# Reading the interface between a minibinder and AMJAP_0895

A phenylalanine ends the chain of UPF0102 protein AMJAP_0895, from Gammaproteobacteria. It offers a binder an aromatic surface beside a helix and several loops, and this patch is our target site. All structures and outcomes here come from computational prediction, so real binding may differ.

Target sequence: MDRQKIGKDAEQNALNYLTKQGLKLIEKNYRCRFGEIDLIMRHEDHLVFVEVRSRRHQQWGGASLSVDSRKQKKLIKTAGYFLSQQKSSNLPICRFDVVAFEANKDNGSGDSCPIWYKDAFRPEATF

Starting minibinder, 69 residues: MSKRKLILRLWVEFMEEEEDFEEVYTVRSFVRYLKKIGLEKALKVFDRLVKKKPEFKKYRKEFEEVIKQ

Predicted structure:
């Protein structure tokens, strides 16, 4: 299985997990000139920008659970661009979540259990 | 268009012109920057962005109101 497929599987697993938690999908793999966002979802009155991380992908820094400051800036800029393109005159309440996959030994091998970090980092003020 | 949406759109255009302007990487920091440099200079920024995107011209008063708050 190539690394691109592993990343897609983690993203789909995160989507499935978050959907079960009551979030509704708005956009997958959103890209603009400032960067990319893995999932854009709605949770109650929040618009949620989701970064998906997997320990199986070496470029994600392995055990690090935090999003570094350069990546945070790209996510914030990309989220702002997404909001600027929406037709609504009002801006929703937003947050940035991280879903991370680590090996899970509770019920066997091979499957990762997601860890959902709500509000994983806070940009200054809302958009 | 709301004042918050206007500022968001102006911020996007500002970032298009000002690559790697570390002080202004969020909408709130953009407003803080504009207030810091003062209304006169903020209006020069606005006018520059209008030159690129003329549709913003009609929102000059709304922009001023945001900066004066």
């Amino acid at each position: 299985m190539d690394r691109q497929k592993i990343g897609k599987d983690a993203e789909q697993n995160a989507l499935n997990y978050l959907t079960k938690q009551g979030l509704k999908l708005i956009e997958k793999n959103y890209r603009c000139r400032f960067g990319e966002i893995d999932l854009i979802m709605r949770h109650e009155d929040h618009l949620v920008f989701v970064e998906v991380r997997s320990r199986r992908h070496q470029q994600w820094g392995g055990a690090s659970l935090s999003v570094d400051s350069r990546k945070q800036k790209k996510l914030i800029k990309t989220a702002g661009y997404f909001l600027s393109q929406q037709k609504s005159s009002n801006l929703p309440i937003c947050r940035f979540d991280v879903v991370a996959f680590e090996a899970n030994k509770d019920n066997g091998s091979g499957d990762s259990c997601p860890i959902w970090y709500k509000d994983a980092f806070r940009p200054e003020a809302t958009f | 268009m709301s004042k918050r949406k206007l500022i968001l759109r102006l911020w996007v255009e500002f970032m298009e012109e000002e690559e790697d302007f570390e002080e202004v990487y969020t909408v709130r920091s953009f407003v803080r920057y504009l207030k810091k440099i003062g209304l006169e200079k903020a209006l020069k920024v606005f006018d520059r962005l209008v030159k690129k995107k003329p549709e913003f011209k009609k929102y000059r008063k709304e922009f001023e109101e945001v900066i004066k708050q």

The binder's first helix lies along the target helix bearing Lys77, Gly80, Tyr81 and Ser84. A binder loop then passes target Lys73 and Ile76, and the second helix meets the target's tail, from Glu124 to Phe127. Each step changes the running best, initially the starting design, and is compared with it.

## The first helix and the loop

We begin with V12I, which is predicted to neither help nor hurt binding. Binder Val12, in the first helix, rests against target Tyr81. Isoleucine also reaches Phe34 and Gly80, but binder Trp11 loses its contact with Gly80, so the extra carbon may only redistribute the packing. Valine stays.

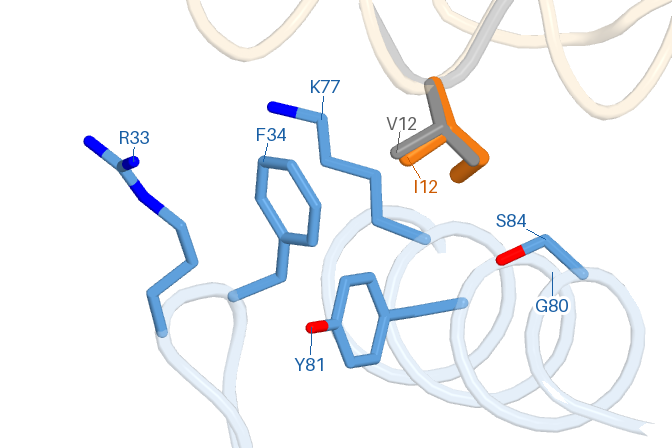
V12I near target Phe34, Gly80 and Tyr81, with the old side chain gray, the new one orange and target residues blue. Here and below, any dashes link polar atoms that lie close in one sampled model; a bond that most other predictions lack is treated as absent in the text.

The predicted effect of R4I with E22L is reduced engagement of the target. Binder Arg4, early in the first helix, lies against target Leu91 and hydrogen-bonds to Thr126 and the Phe127 backbone, while binder Glu22, in the loop, forms a salt bridge with Lys73. Hydrocarbon side chains cannot make those polar bonds. However, the variant cannot be placed reliably on the target, and neither change can be blamed alone. Both are dropped.

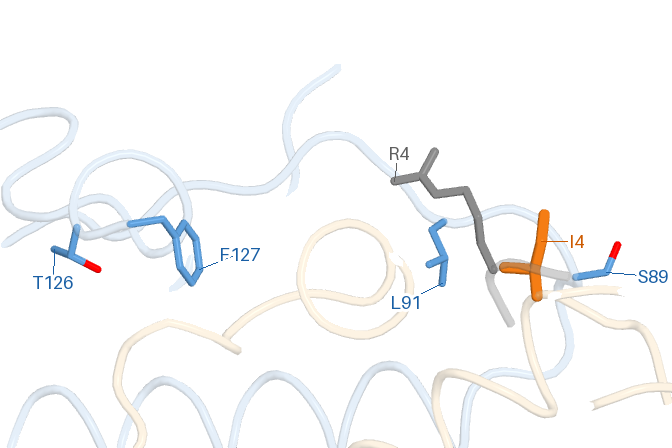
R4I with target Ser89, Leu91, Thr126 and Phe127.

## Around the target's tail

With V27P in place, the target is predicted to be engaged better than by the running best. Valine and proline both touch target Phe127, and binder Arg28 loses contact with Glu124, so the contacts do not explain the gain. Position 27 opens the second helix, where proline's rigid ring is often well accommodated and may steady the backbone. V27P is carried forward.

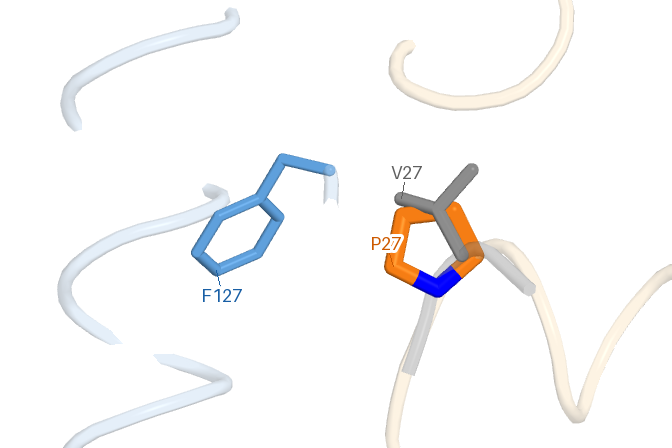
V27P beside target Phe127.

Next comes R4L with R28K, a pair that hurts predicted binding. Binder Leu4 still meets target Leu91 but cannot make arginine's hydrogen bond to the Phe127 backbone. In the second helix, binder Arg28 lies against target Ala125, whereas lysine only grazes Thr126. Binder Lys5 and Leu8 also lose contact with Leu91, suggesting that this end of the interface loosens. Neither change is kept.

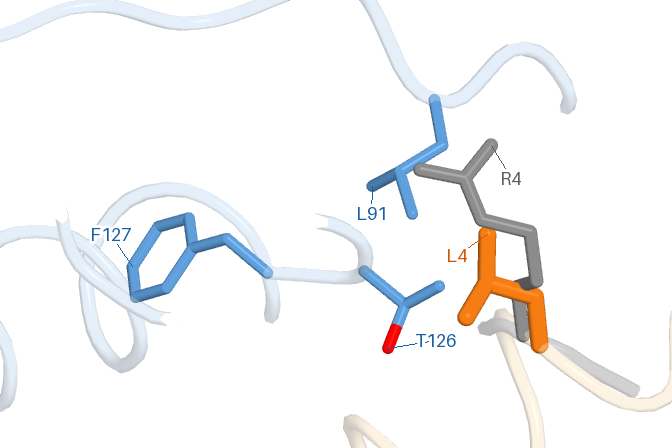
R4L with target Leu91, Thr126 and Phe127.

For T26S, computed engagement improves relative to the running best. This binder loop residue only brushes target Ile76 and Ala125, with or without threonine's methyl group. Elsewhere, binder Val12 gains contact with Ser84, and binder Arg32 loses its salt bridge to Glu124. The binder may settle a little differently, though the contacts give no clear cause. Ser26 joins Pro27 in the running best.

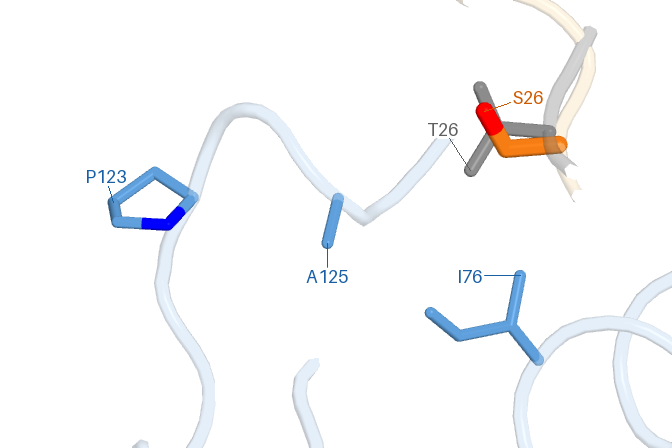
T26S with target Ile76, Pro123 and Ala125.

## Where helix meets helix

With V12I on this updated design, the target is expected to be engaged about as well as before. Binder Ile12 keeps the contact with target Tyr81 and exchanges Ser84 for Gly80. Again this looks like an even trade between similar branched side chains, and valine remains.

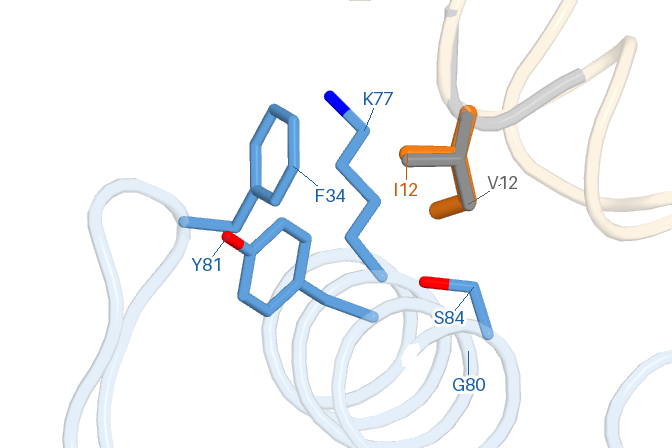
V12I among target Gly80, Tyr81 and Ser84.

The pair L8R and Y25L hurts predicted binding severely. Binder Leu8, in the first helix, nestles among target Gly80, Leu83, Ser84, Leu91 and Phe127, and binder Tyr25, in the loop, leans on Lys73. No dependable arrangement emerges for the variant. Burying arginine's charge in a largely nonpolar pocket is a plausible cause, but the loss of tyrosine may contribute. Both changes are discarded.

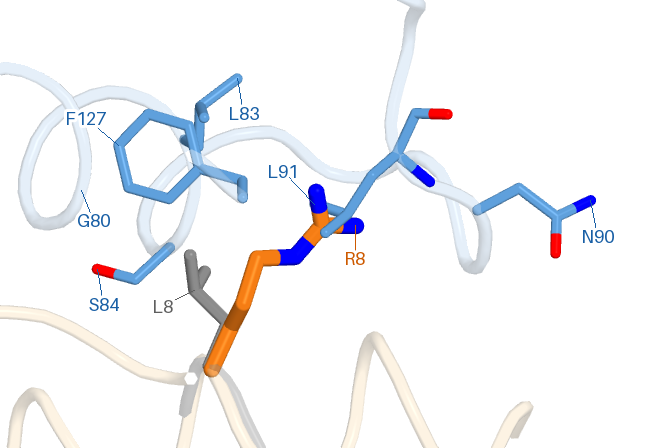
L8R laid onto the earlier design's pose, with target Gly80, Leu83, Ser84, Leu91 and Phe127.

The effect of L8M alone is a large drop in modelled engagement. Binder Met8 still touches target Gly80, Leu83 and Leu91, but misses Ser84 and Phe127. Since methionine is also hydrophobic, the pocket seems to select for shape, preferring branched leucine to a flexible, unbranched chain. Leu8 stays.

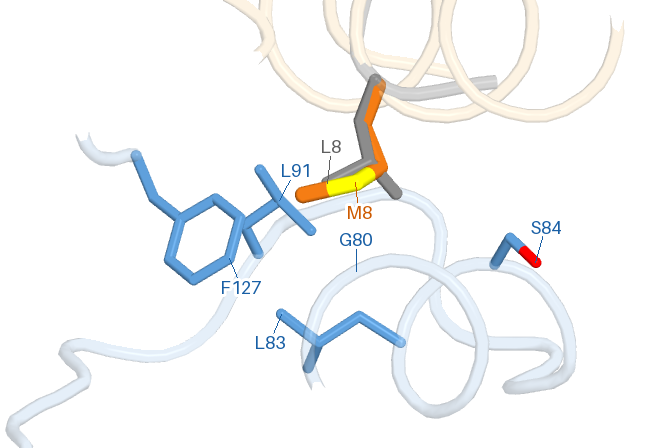
L8M among target Gly80, Leu83, Ser84, Leu91 and Phe127.

With W11F and M15I together in the first helix, the target is predicted to be engaged better. Binder Trp11 spreads over target Ile76, Lys77, Gly80 and Phe127, whereas phenylalanine just skims Lys77. Binder Ile15 keeps methionine's contacts with Phe34 and Lys77. New hydrogen bonds join binder Arg4 and Lys5 to the backbones of target Leu91 and Leu83, respectively, and binder Tyr25 to Glu124.

More compact side chains may let the helix seat more comfortably, though we cannot divide the credit between them. Both changes are carried forward.

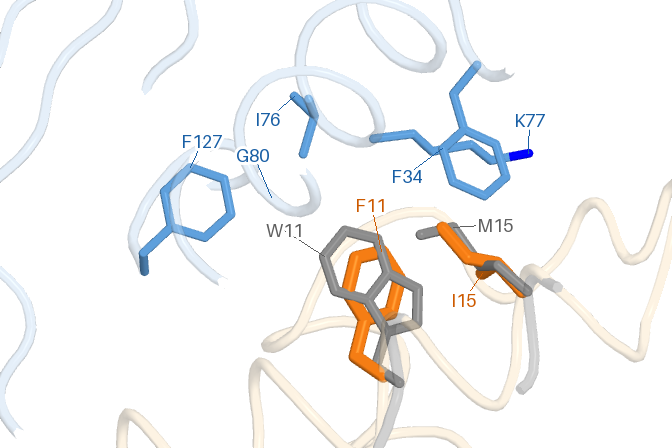
W11F and M15I with target Phe34, Ile76, Lys77, Gly80 and Phe127.

Combining L8M with R28K hurts computed binding. Binder Met8 loses leucine's contact with target Gly80, while position 28 remains at the fringe of the target's tail. Despite some new contacts elsewhere, binder Ser2 loses a hydrogen bond to the Ser89 backbone, and binder Lys5 those to the Leu83 and Gln86 backbones. The earlier result makes methionine the likelier cause. The pair is set aside.

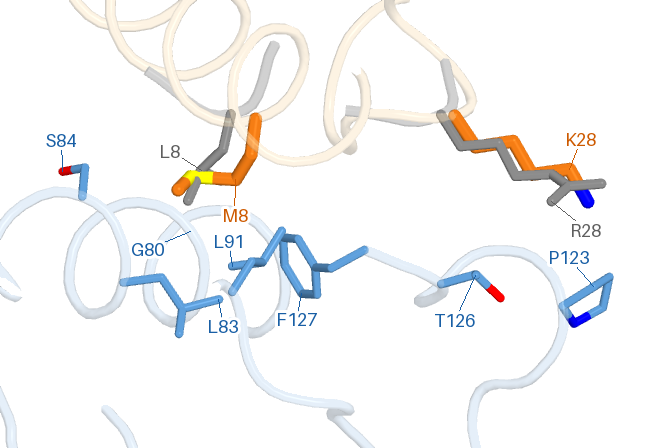
L8M and R28K with target Gly80, Leu91, Pro123, Thr126 and Phe127.

When L8M is made by itself on the same running best, predicted engagement is greatly reduced. This time methionine touches all the target residues that leucine does, so the contacts do not account for the loss. Having the same neighbours need not mean fitting them equally well, and ordering a flexible side chain may carry a cost. Leucine is retained.

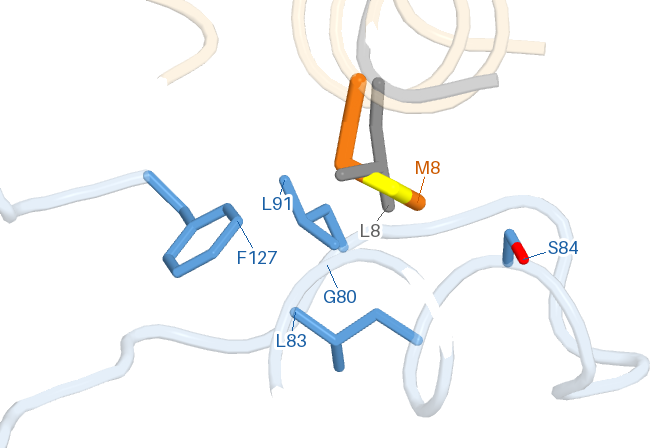
L8M surrounded by target Gly80, Leu83, Ser84, Leu91 and Phe127.

## Along the face of the first helix

With R4E in place, the target is expected to be engaged as well as by the running best. Binder Glu4 stays against target Leu91 but gives up arginine's hydrogen bonds to the backbones of Leu91, Pro92 and Phe127. The bond from binder Tyr25 to Glu124 also goes. These bonds appear dispensable, so losing Arg4's bonds is a doubtful explanation for the earlier paired results. Arg4 stays.

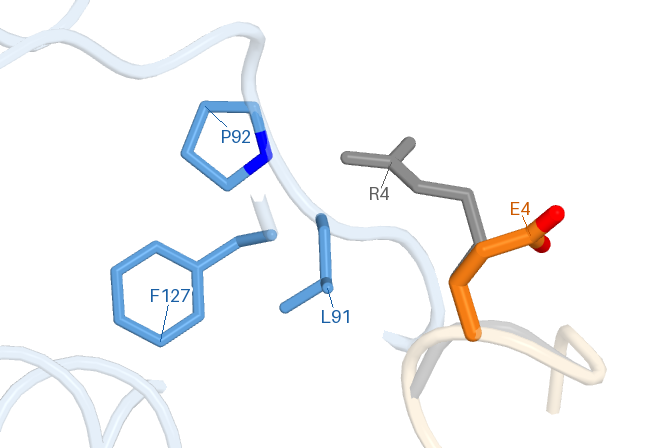
R4E with target Leu91, Pro92 and Phe127.

The change I15E badly hurts predicted binding. Binder Glu15 still contacts target Phe34 and Lys77, and even forms a salt bridge with the lysine. Meanwhile binder Val12 parts from Ser84, and binder Glu16 from Phe34. Stripping water from a carboxylate beside an aromatic ring probably costs more than the salt bridge repays. Ile15 is kept.

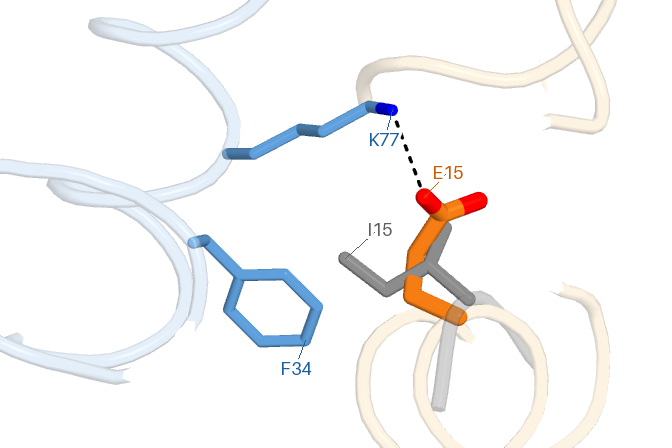
I15E beside target Phe34 and Lys77.

For V12Q, modelled engagement falls far below the running best. Binder Gln12 hydrogen-bonds to the backbone of target Gly80 and still touches Ser84, but loses valine's contact with Tyr81. Binder Ser2, Arg4 and Lys5 also lose some bonding to the target's backbone. A longer, polar side chain may fit poorly between the helices and disturb distant contacts. Valine remains.

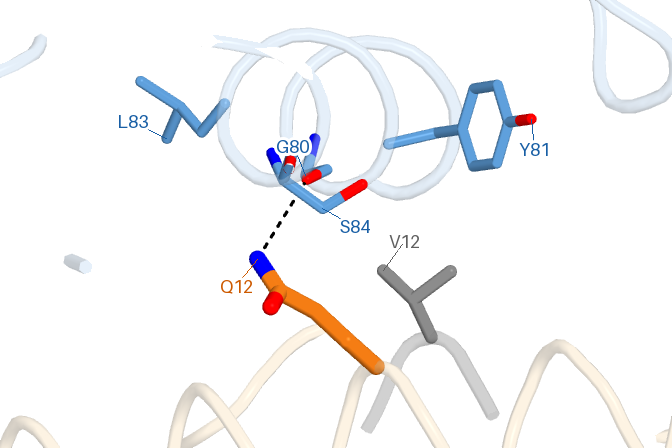
V12Q with target Gly80, Tyr81, Leu83 and Ser84.

## From the tail back across the interface

With P27Y in place, the target is predicted to be engaged less well. Tyrosine touches target Phe127 just as proline does. Elsewhere the contacts shuffle, and the losses include the bond from binder Arg4 to the Leu91 backbone. The result fits the idea that backbone shape matters more than side-chain area at the start of the second helix. Pro27 stays.

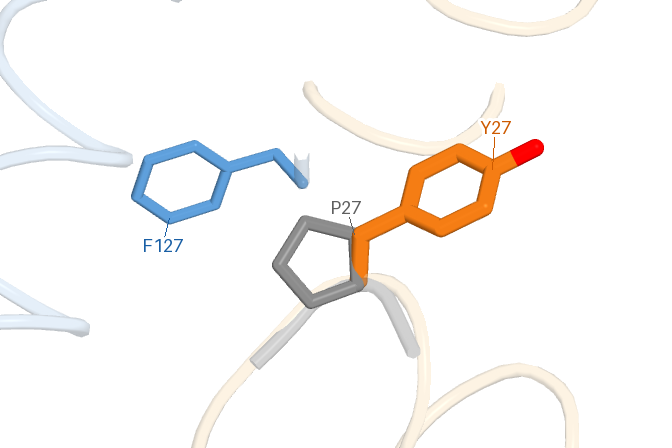
P27Y beside target Phe127.

Together, K5A and Y25F neither help nor hurt computed binding. Binder Lys5, in the first helix, hydrogen-bonds to the backbones of target Leu83, Gln86 and Ser88. Alanine loses these bonds and scarcely reaches Ser89 and Leu91. Binder Phe25 stays against Lys73 and Glu124, but loses the Lys77 contact and the hydroxyl's bond to Glu124. A new bond from binder Arg9 to the Ser88 backbone may compensate. The running best is unchanged.

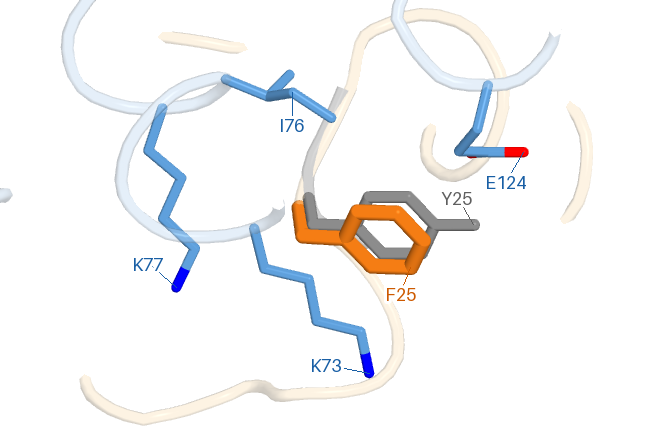
Y25F with target Lys73, Ile76, Lys77 and Glu124.

Predicted engagement for Y25N with R28M is comparable to the running best. Binder Asn25 keeps contact with target Lys73 and Lys77 but lets go of Glu124, while binder Met28 settles against Glu124, which arginine only brushes. Either both positions are tolerant or the effects cancel. Neither change is adopted.

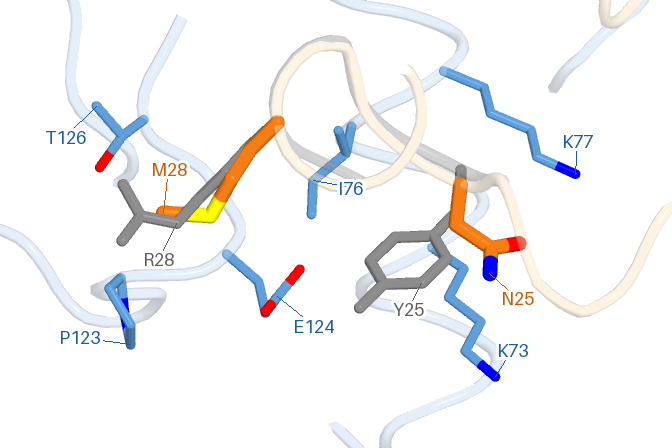
Y25N and R28M with target Lys73, Lys77, Pro123, Glu124 and Thr126.

With K5M and V12Y in place, the target is predicted to be engaged far less well. Binder Met5 lies against target Ser89 and Leu91 without lysine's hydrogen bonds. Binder Tyr12 adds contacts with Phe34 and Gly80 and bonds to the Lys77 and Tyr81 backbones, yet binder Leu8 loses Leu91 and Phe127. The bulky ring may lever Leu8 partly out of its pocket, although this step does not separate the changes. Both are dropped.

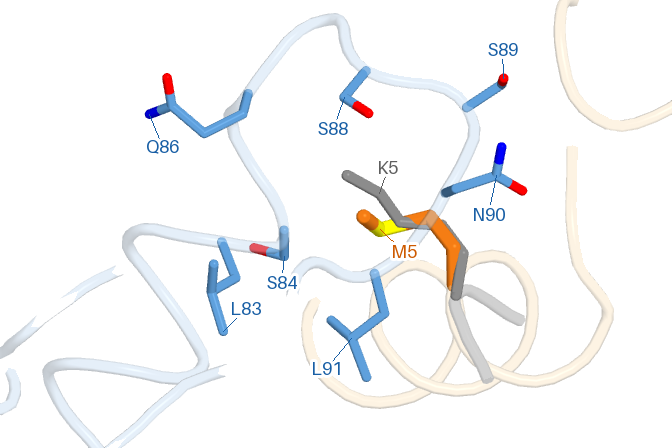
K5M with target Leu83, Gln86, Ser88, Ser89 and Leu91.

## The whole interface

The best design overall carries W11F, M15I, T26S and V27P, and is predicted to bind far better than the start, with a confidently modelled interface.

Final sequence: MSKRKLILRLFVEFIEEEEDFEEVYSPRSFVRYLKKIGLEKALKVFDRLVKKKPEFKKYRKEFEEVIKQ

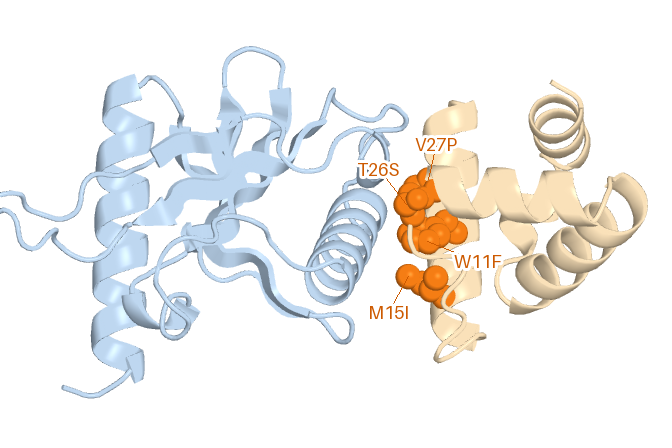
The final complex, with the target pale blue, the binder pale orange and side chains that differ from the start as orange spheres.

For this target, the predictions favor a first helix with compact, branched, nonpolar side chains. Binder position 8 wants leucine in the pocket lined by target Leu83, Leu91 and Phe127. Position 12 suits valine or isoleucine against Tyr81. Isoleucine at 15, against Phe34 and Lys77, is favored together with phenylalanine at 11. At the entrance to the second helix, the preference is serine at 26 and proline at 27, with the proline against target Phe127.

Around this core, binder Glu16, Glu22 and Arg32 form salt bridges with target Arg33, Lys73 and Glu124, respectively, though none is tested alone. Binder positions 4, 5, 25 and 28 accept some substitutions without a predicted loss.

The predictions argue against methionine at 8, glutamine at 12, glutamate at 15 and tyrosine at 27. Arginine at 8, tyrosine at 12 and nonpolar residues at 4 or 22 are also suspect, on the weaker evidence of paired changes. Above all, they favor preserving the close nonpolar fit of the core over adding a hydrogen bond or salt bridge within it.